# Antibody mutations at the surface of a HEAT repeat protein

The target is a HEAT repeat domain-containing protein from Methanoregulaceae, or possibly one domain of it. Its site combines aromatic and aliphatic residues (F78, Y106, L109) with polar and charged neighbours (H105, R108, E113). Every structure and binding outcome described here is a computational prediction, not a measurement.

Target sequence: MNAGLDHPGEGSSYEQWRTASEMEKEGRSAVAVLIHNLHSDDKWDRIAAADALGNIGDRNTTGPLAKLMLDRDHDVRFATAVALGKLGGATAMQALEQASRDSNHYVRLAAEEALSRLKDGLES

Starting antibody Fv: VH: QVQLVESGGGVVQPGRSLRLSCAASGFTFSDYFMHWVRQAPGKGLEWVALIYGSSSRAYYSDSVKGRFTISRDNSKNTLYLQLKSLRPDDTAVYYCVGKRFYHNRPLFDHWGQGTLVTVSS VL: DIQMTQSPSSLSASIGDRVTITCRASRHIGDDLNWYQHKPGRAPKLLIYEASNLQAGVPSRFSGSGSGTDFTFTISSLQPEDFATYYCQQDSFDGIAFGGGTKVDIK

Here is the predicted structure of the unmutated complex.
């Protein structure tokens, strides 16, 4: 068991992380379900789905993730910025530029780090 | 095994400078938001500074802005705090703190044991 | 910066007592509030995150509630290992701030 993936407390967020991790292992076949979960009323579903999509690496999911940068919850926006940084591409970079001006300092730092890494990769 | 070990504390005169280090092991250092938190004798905890990733971007409490600089070297798994223009009220134990934000938020809130900085004439 | 006002600053209690600590933010912070336990000679330990969520491995006698500006931390039945100083902490946008702490001592 990977202790770094364990639920921080009791409740439903552990199951959402575990379920998304199982879907991540399924790869592209789980993408449609994960995109659906980006619209869940439960923020932990949205966070776990964004994380899984970023790890799967299907750039067709960049559009849905870019829209998630408009989420009310700054934790969801943070998870989305990290995921967009993993996916890359023009749409991801555009969304990350906007996220670098986010009201939340963790979201801004994540977006700036993602942009720096993506821009460095383009210059190599 | 996660470890955060601070060093570089000591006794120093007001107006002088000091550099603190924090050696990290047992986790992916570059994934963590790294903080300094301090506790003056007989006082509560006070957040000092925050840095993330490989950039030099950082945030500071108002009490240290312009005097302290947080930095990190991800290749050495080391966090730094440069303390300049030290005042007696900077006397405190300084803790290195690592937070992994969203995968396990805030599951791996890792704290070092602290290093004492004493500013006195 | 957000001011976090924590009360009481200290209290004395017996094993088995219900302990309640309050924290007030100077402006609305939603549920972006954490609770830490700090014992002498040890690093602080996260107990509660996002106002009411119990950190993994933390006993269920600890709980938190509240949103907006007023937050409450409760130990339902105080145990010998619970004598410590407790801090609330805002950890979101607009900065990071700790409350002044509440020392829980043996009566």
């Amino acid at each position: 068991m990977n202790a770094g993936l364990d639920h921080p407390g009791e409740g439903s967020s552990y199951e959402q992380w575990r379920t998304a991790s199982e879907m991540e292992k399924e790869g592209r076949s789980a993408v449609a379900v994960l995109i659906h979960n980006l619209h869940s009323d439960d923020k932990w579903d949205r966070i776990a789905a964004a994380d899984a999509l970023g790890n799967i690496g299907d750039r067709n999911t960049t559009g849905p993730l870019a829209k998630l940068m408009l989420d009310r919850d700054h934790d969801v926006r943070f998870a989305t910025a990290v995921a967009l940084g993993k996916l890359g591409g023009a749409t991801a970079m555009q969304a990350l530029e906007q996220a670098s001006r986010d009201s939340n300092h963790y979201v801004r730092l994540a977006a700036e780090e993602a942009l720096s890494r993506l821009k460095d990769g383009l210059e190599s | 095994q996660v470890q955060l070990v601070e060093s570089g504390g000591g006794v120093v005169q007001p107006g002088r400078s000091l550099r603190l280090s924090c050696a990290a092991s047992g986790f992916t250092f570059s994934d963590y938001f790294m903080h300094w938190v301090r506790q003056a004798p007989g006082k509560g905890l006070e957040w000092v500074a925050l840095i993330y990733g490989s950039s030099s971007r950082a945030y500071y409490s108002d009490s240290v802005k312009g005097r302290f600089t947080i930095s990190r070297d991800n290749s050495k798994n080391t966090l730094y705090l440069q303390l300049k223009s030290l005042r007696p009220d900077d006397t405190a134990v300084y803790y290195c703190v690592g937070k992994r934000f969203y995968h396990n938020r805030p599951l791996f809130d890792h704290w070092g044991q602290g290093t004492l900085v004493t500013v006195s004439s | 910066d957000i001011q976090m006002t924590q009360s009481p600053s200290s209290l004395s209690a017996s094993i088995g007592d219900r302990v309640t600590i309050t924290c007030r933010a100077s402006r609305h912070i939603g549920d972006d509030l954490n609770w830490y336990q700090h014992k002498p000679g040890r690093a602080p330990k996260l107990l509660i995150y996002e106002a009411s969520n119990l950190q993994a491995g933390v006993p269920s006698r600890f709980s938190g509630s509240g949103s907006g500006t007023d937050f409450t931390f409760t130990i339902s039945s105080l145990q010998p290992e619970d004598f410590a100083t407790y801090y609330c902490q805002q950890d979101s946008f607009d900065g990071i701030a700790f409350g002044g702490g509440t020392k829980v001592d043996i009566k």

Binder residues are marked HC (heavy chain) or LC (light chain) and numbered sequentially along each chain; unmarked residues belong to the target. Each design is built on and compared with the working design, the best one so far.

## HC Y102T, LC F93M and LC D94A

These mutations are flagged as probably loosening binding, and are dropped. Previously, HC Y102 in CDR-H3 rests against F78, while both CDR-L3 residues graze H105. The variant cannot be placed reliably, so the cost of losing two aromatic rings and a charge cannot be apportioned.

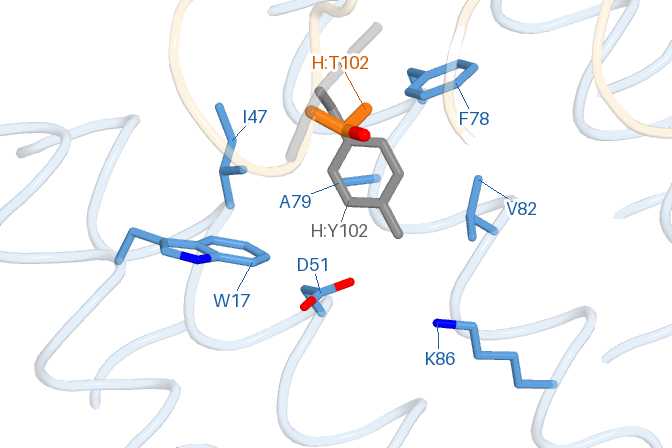
HC Y102T with target W17, I47, F78 and A79, showing the old side chain in gray, the new in orange and the target in blue. Here and below, any dashes link polar atoms that lie close in one sampled model; the text goes by what most predictions agree on, which may be fewer bonds.

## HC S55R, HC F101I and HC P106E

Predicted binding increases with these mutations, giving a new working design. In CDR-H2, HC S55 only brushes E113. The longer arginine lies along E113, S116 and R117, hydrogen-bonds to S116 and forms a salt bridge with D120, a plausible source of the gain. The pose also shifts: in CDR-H3, HC I101 trades F78 and Y106 for D75, and HC E106 grazes W44.

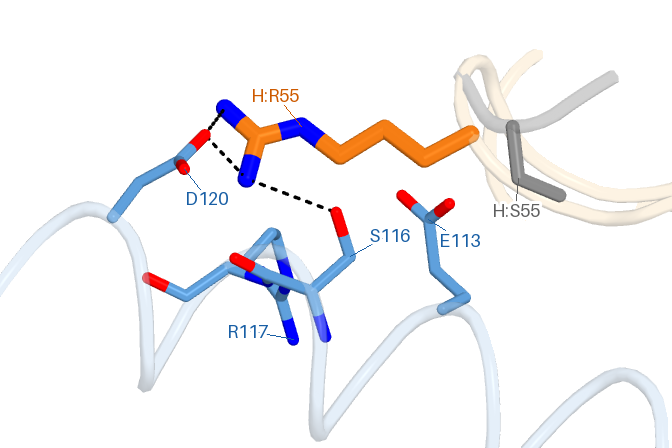
HC S55R with target E113, S116, R117 and D120.

## HC S54L, HC R105V and LC D32N

Our model suggests that this set greatly hinders recognition, and it is discarded. Beforehand, HC S54 makes a backbone hydrogen bond with E113, HC R105 pairs with D42 and D45, and LC D32 hydrogen-bonds to H74. Valine cannot replace those salt bridges, but without a dependable pose the cause remains open.

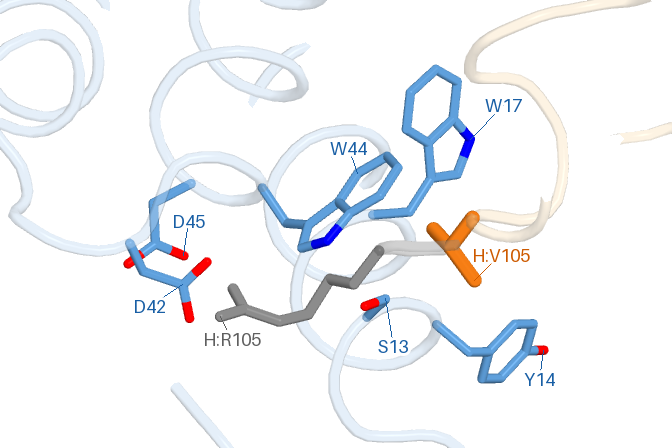
HC R105V with target D42, W44 and D45.

## HC L50I and HC G53Y

With these CDR-H2 mutations, the modelled binder appears to bind far less tightly, so neither is kept. HC L50 had contacted H105, Y106 and L109, with HC G53 just reaching E113. No reliable complex emerges; a tyrosine replacing glycine may crowd the site or distort the loop.

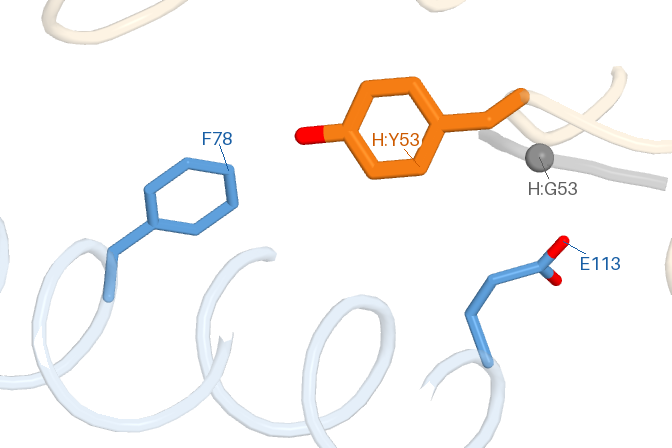
HC G53Y with target F78 and E113.

## HC F33H, HC Y102F and HC R105P

This combination is flagged as probably much looser, and is set aside. It puts a polar ring where HC F33 in CDR-H1 meets F78, Y106 and L109, removes the hydroxyl of HC Y102 near W44, and again sacrifices the HC R105 salt bridges. The variant's placement is too uncertain to separate these effects.

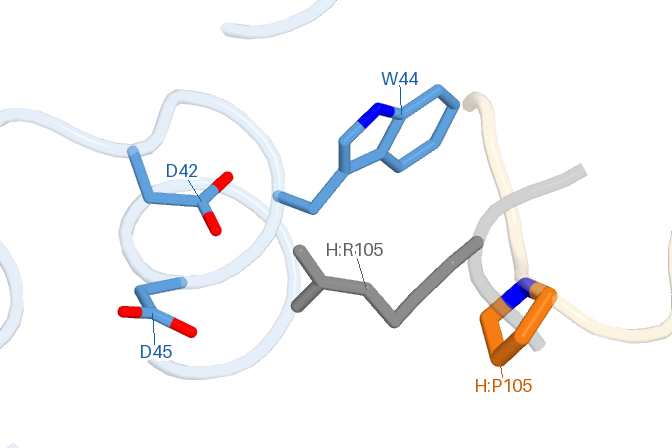
HC R105P, laid onto the earlier pose, with target D42, W44 and D45.

## HC Y59E and LC S92G

The computed change for this pair is stronger binding, and both are carried forward. HC position 59 in CDR-H2 switches its contact from L109 to H105, while LC G92 lightly touches S103, N104 and H105. An acid may suit the neighbourhood of R108, although no salt bridge is evident at this stage.

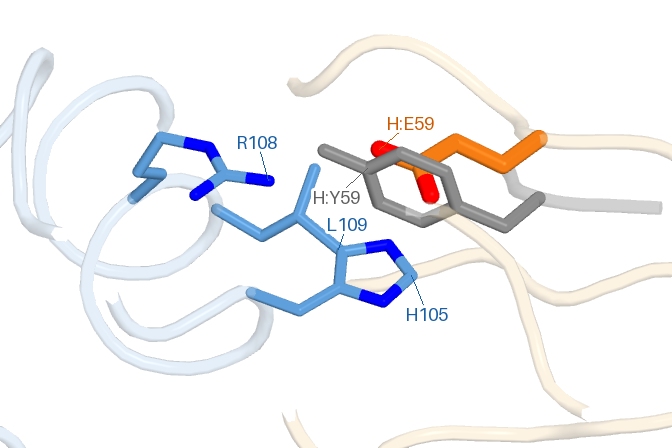
HC Y59E with target H105, R108 and L109.

## HC F33M and HC S56R

Our model suggests that these mutations leave recognition about the same, so the working design stands. Methionine retains Y106 and L109 but loses F78, implying that a flexible hydrophobe can partly replace the ring. HC R56 finds no stable partner, and neighbouring HC R55 loses its hold on S116.

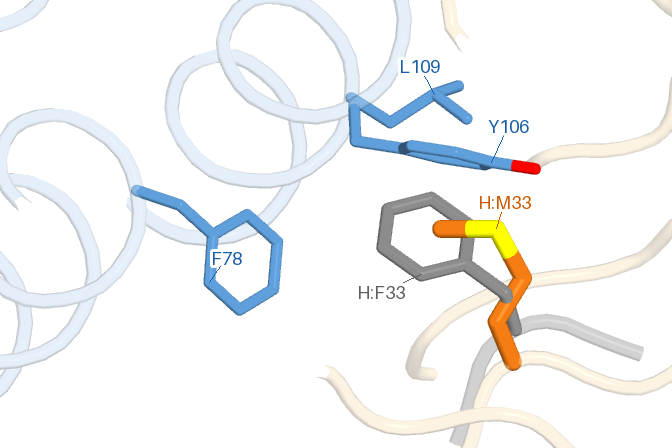
HC F33M with target F78, Y106 and L109.

## HC S56R, HC Y102H and LC D91S

With this trio, the binder is predicted to bind less tightly, and the design is rejected. HC R56 again lacks a partner, and HC H102 only skims W44, as tyrosine did. In CDR-L3, LC S91 largely gives up the aspartate's contact with Y106, which may explain the decline.

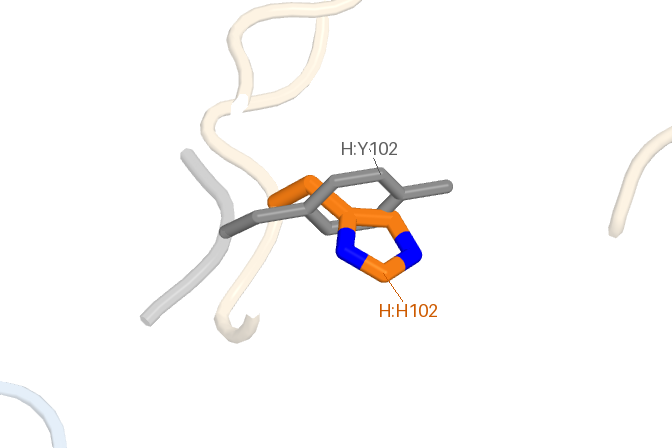
HC Y102H, with no target residue close enough to be drawn.

## HC D31F, HC R57A and HC F108Y

These mutations are flagged as probably tightening binding, and join the working design. In CDR-H1, HC F31 reaches D6 in the target's N-terminal loop, which the aspartate did not engage, and HC R100 gains a salt bridge there. HC A57 settles against L109, E112 and E113, suggesting that a small side chain lets CDR-H2 approach the helix. HC position 108 makes no steady contact before or after.

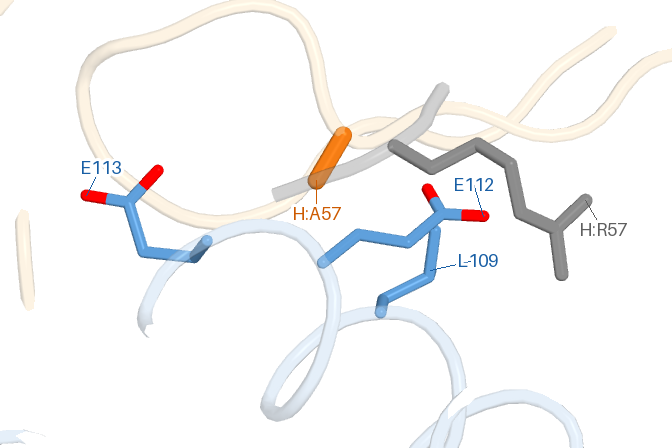
HC R57A, with the old binder laid onto the new pose, beside target L109, E112 and E113.

## HC Y52L and LC F93P

Predicted binding falls sharply with this pair, which is not retained. HC Y52 in CDR-H2 spans F78, L109, A110 and E113, whereas leucine reaches only L109 and A110. Proline has no backbone NH, consistent with LC position 93 losing its hydrogen bond to H105, though the one to R108 survives.

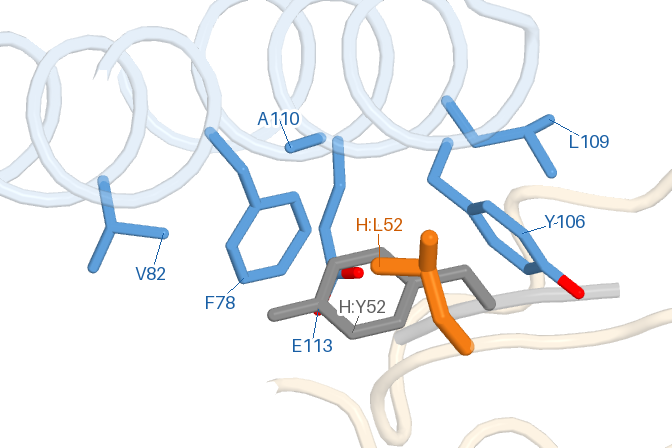
HC Y52L with target F78, L109, A110 and E113.

## HC S56G and LC I96V

Our model suggests that these two mutations enhance recognition, and both are adopted. Their own contacts are faint: HC G56 newly grazes E112, and LC V96 eases away from H105. Trimming may help neighbours settle, since hydrogen bonds appear from HC H35 to Y106, HC R55 to S116 and HC E59 to H105.

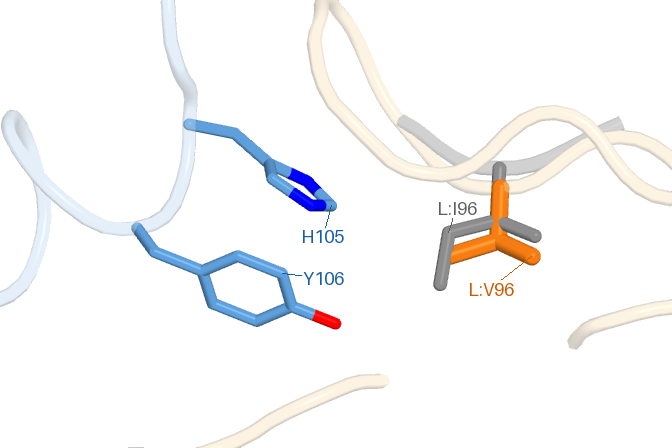
LC I96V with target H105 and Y106.

## HC F31D and HC E59Y

With these two reversions, modelled binding is far weaker, and the working design is unchanged. HC D31 abandons L5 and D6. HC Y59 still hydrogen-bonds to R108 but lacks the glutamate's salt bridge there and its hydrogen bond to H105. The pose shifts, and LC F93 loses its backbone bonds to both residues.

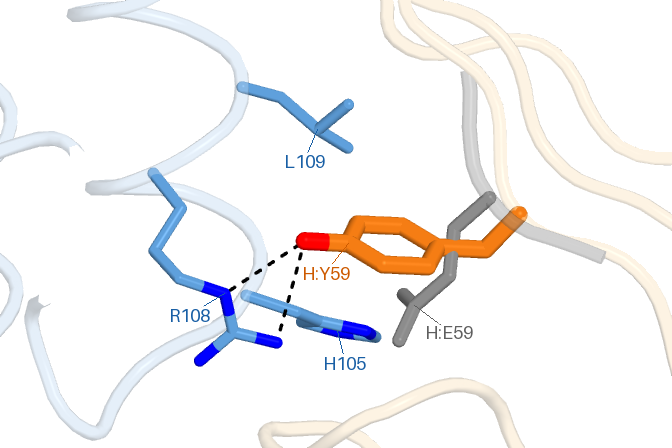
HC E59Y with target H105, R108 and L109.

## HC F33W, HC Y52F and HC R100I

This set is flagged as probably far looser, and goes no further. HC W33 keeps F78 and Y106, while HC F52 loses L109 in a shifted pose. Isoleucine in CDR-H3 forfeits the arginine's bonds to D6 and the H7 backbone, and HC F31 also leaves D6. Releasing the N-terminal loop is a plausible contributor.

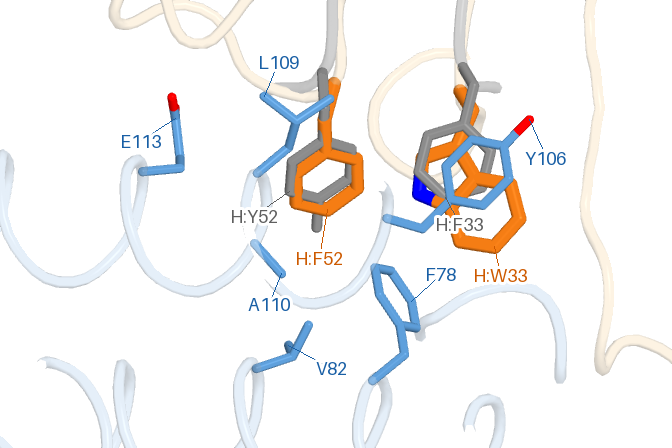
HC Y52F and HC F33W with target F78, Y106, L109 and E113.

## HC Y52D, HC A57Y and LC G92R

The predicted effect of these mutations is a large decrease in binding, and they are discarded. No trustworthy pose results. Aspartate probably suits neither nonpolar F78 and L109 nor acidic E113. Bulky residues also replace HC A57, close against the helix, and LC G92, whose backbone bonds to N104 and H105.

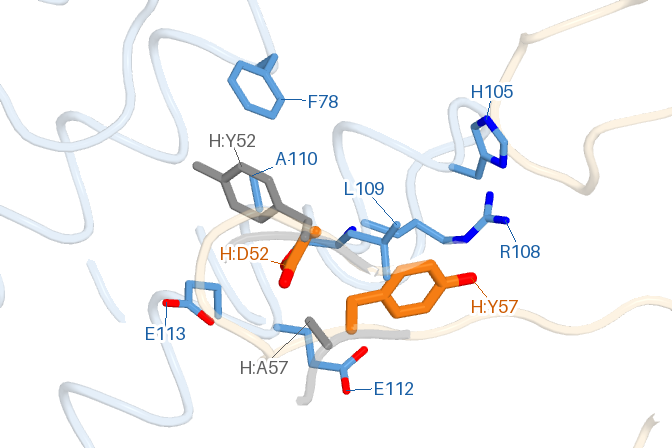
HC Y52D and HC A57Y, laid onto the earlier pose, with target F78, L109, E112 and E113.

## HC L107A

Our model suggests that this single CDR-H3 mutation improves recognition, and it is kept. Neither side chain steadily touches the target, so the benefit is probably indirect, perhaps through loop shape. HC T28 gains hydrogen bonds to D6 and HC E106 gains one to the S12 backbone, while HC S54 loses one to E113.

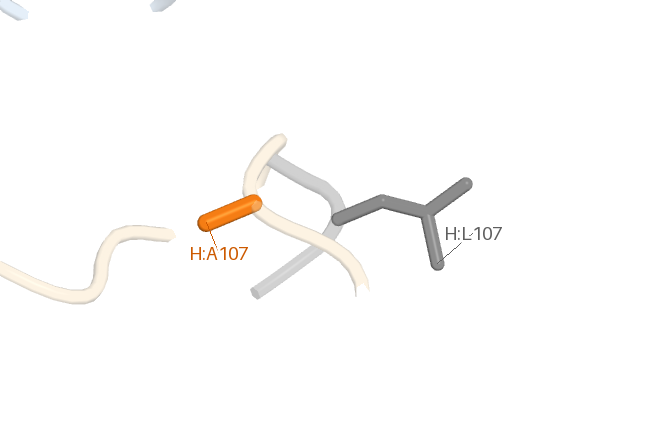
HC L107A, with the old binder laid onto the new pose and no target residue close enough to be drawn.

## HC L50Y, HC S54T and LC D32N

With these mutations, the binder is expected to bind much less tightly, so they are left out. HC Y50 exchanges Y106 for a hydrogen bond to H105, while HC E59 loses its own, suggesting competition. HC T54 loses the backbone bond to E113, and LC position 32 remains marginal near H74 and N104.

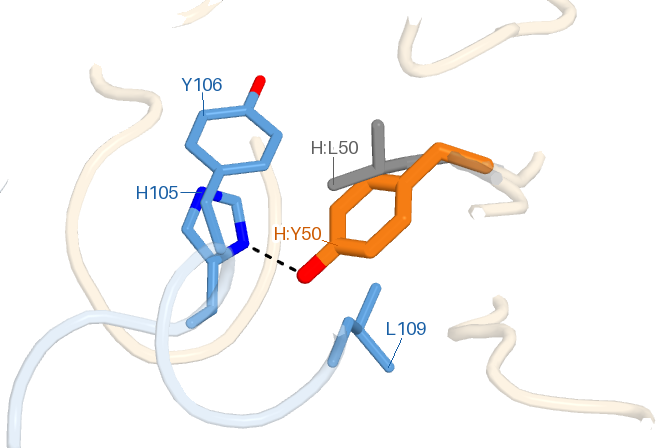
HC L50Y with target H105, Y106 and L109.

## HC F31D, HC R55S and LC D91Y

This combination is flagged as probably binding far more weakly, and is declined. HC D31 releases D6, H7 and P8, and HC S55 bonds to E113 but cannot reach S116, R117 or D120. LC Y91 still touches Y106 but loses hydrogen bonds to it and H105. Three regions lose contacts at once, so no one mutation accounts for the drop.

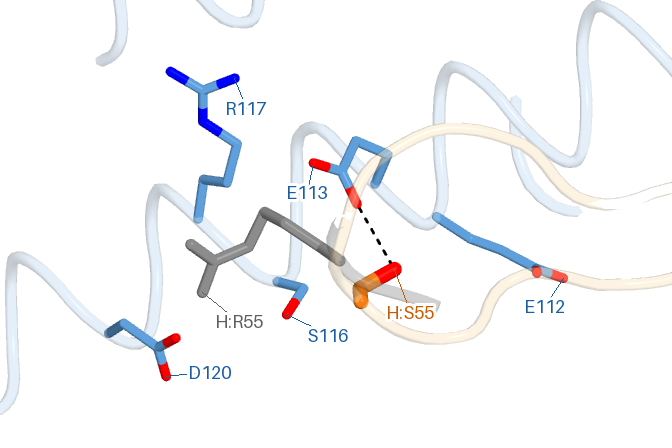
HC R55S with target E113, S116, R117 and D120.

## What the predictions favor

The best design is the one produced by HC L107A, with a confidently modelled interface and far stronger predicted binding than the start. It also carries HC D31F, S55R, S56G, R57A, Y59E, F101I, P106E and F108Y, and LC S92G and I96V.

Final sequence: VH: QVQLVESGGGVVQPGRSLRLSCAASGFTFSFYFMHWVRQAPGKGLEWVALIYGSRGAAEYSDSVKGRFTISRDNSKNTLYLQLKSLRPDDTAVYYCVGKRIYHNREAYDHWGQGTLVTVSS VL: DIQMTQSPSSLSASIGDRVTITCRASRHIGDDLNWYQHKPGRAPKLLIYEASNLQAGVPSRFSGSGSGTDFTFTISSLQPEDFATYYCQQDGFDGVAFGGGTKVDIK

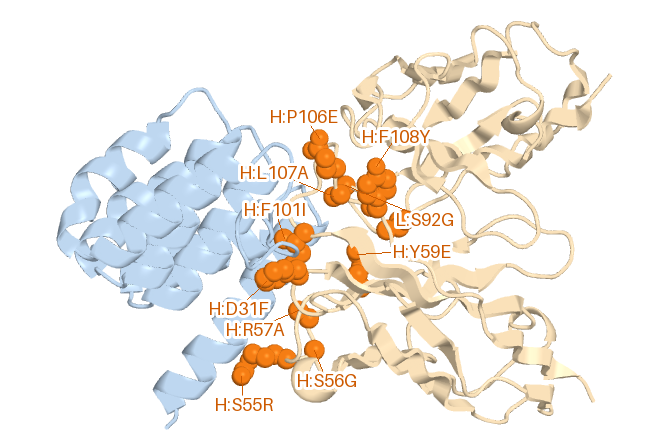
The final complex, with the target pale blue, the binder pale orange and side chains that differ from the start as orange spheres.

The predictions favor hydrophobic cover over F78, Y106 and L109 from HC F33, L50, Y52 and I101, with HC Y102 spanning W17, W44, I47 and F78. Around this core they favor matched polar groups: HC R55 toward S116 and D120, HC E59 and LC D94 toward R108, and LC D91 toward H105 and Y106. The target's N-terminal loop is held by aromatic HC F31 and polar HC T28, R100 and E106.

Small residues are favored at HC 56, 57 and 107 and LC 92. Apart from HC L107A, these preferences are inferred from grouped mutations. On that evidence, the changes to avoid are bulk at HC 53 or 57, replacing HC L50 or Y52, proline at LC 93, and removing the charges that pair with the edges of the site.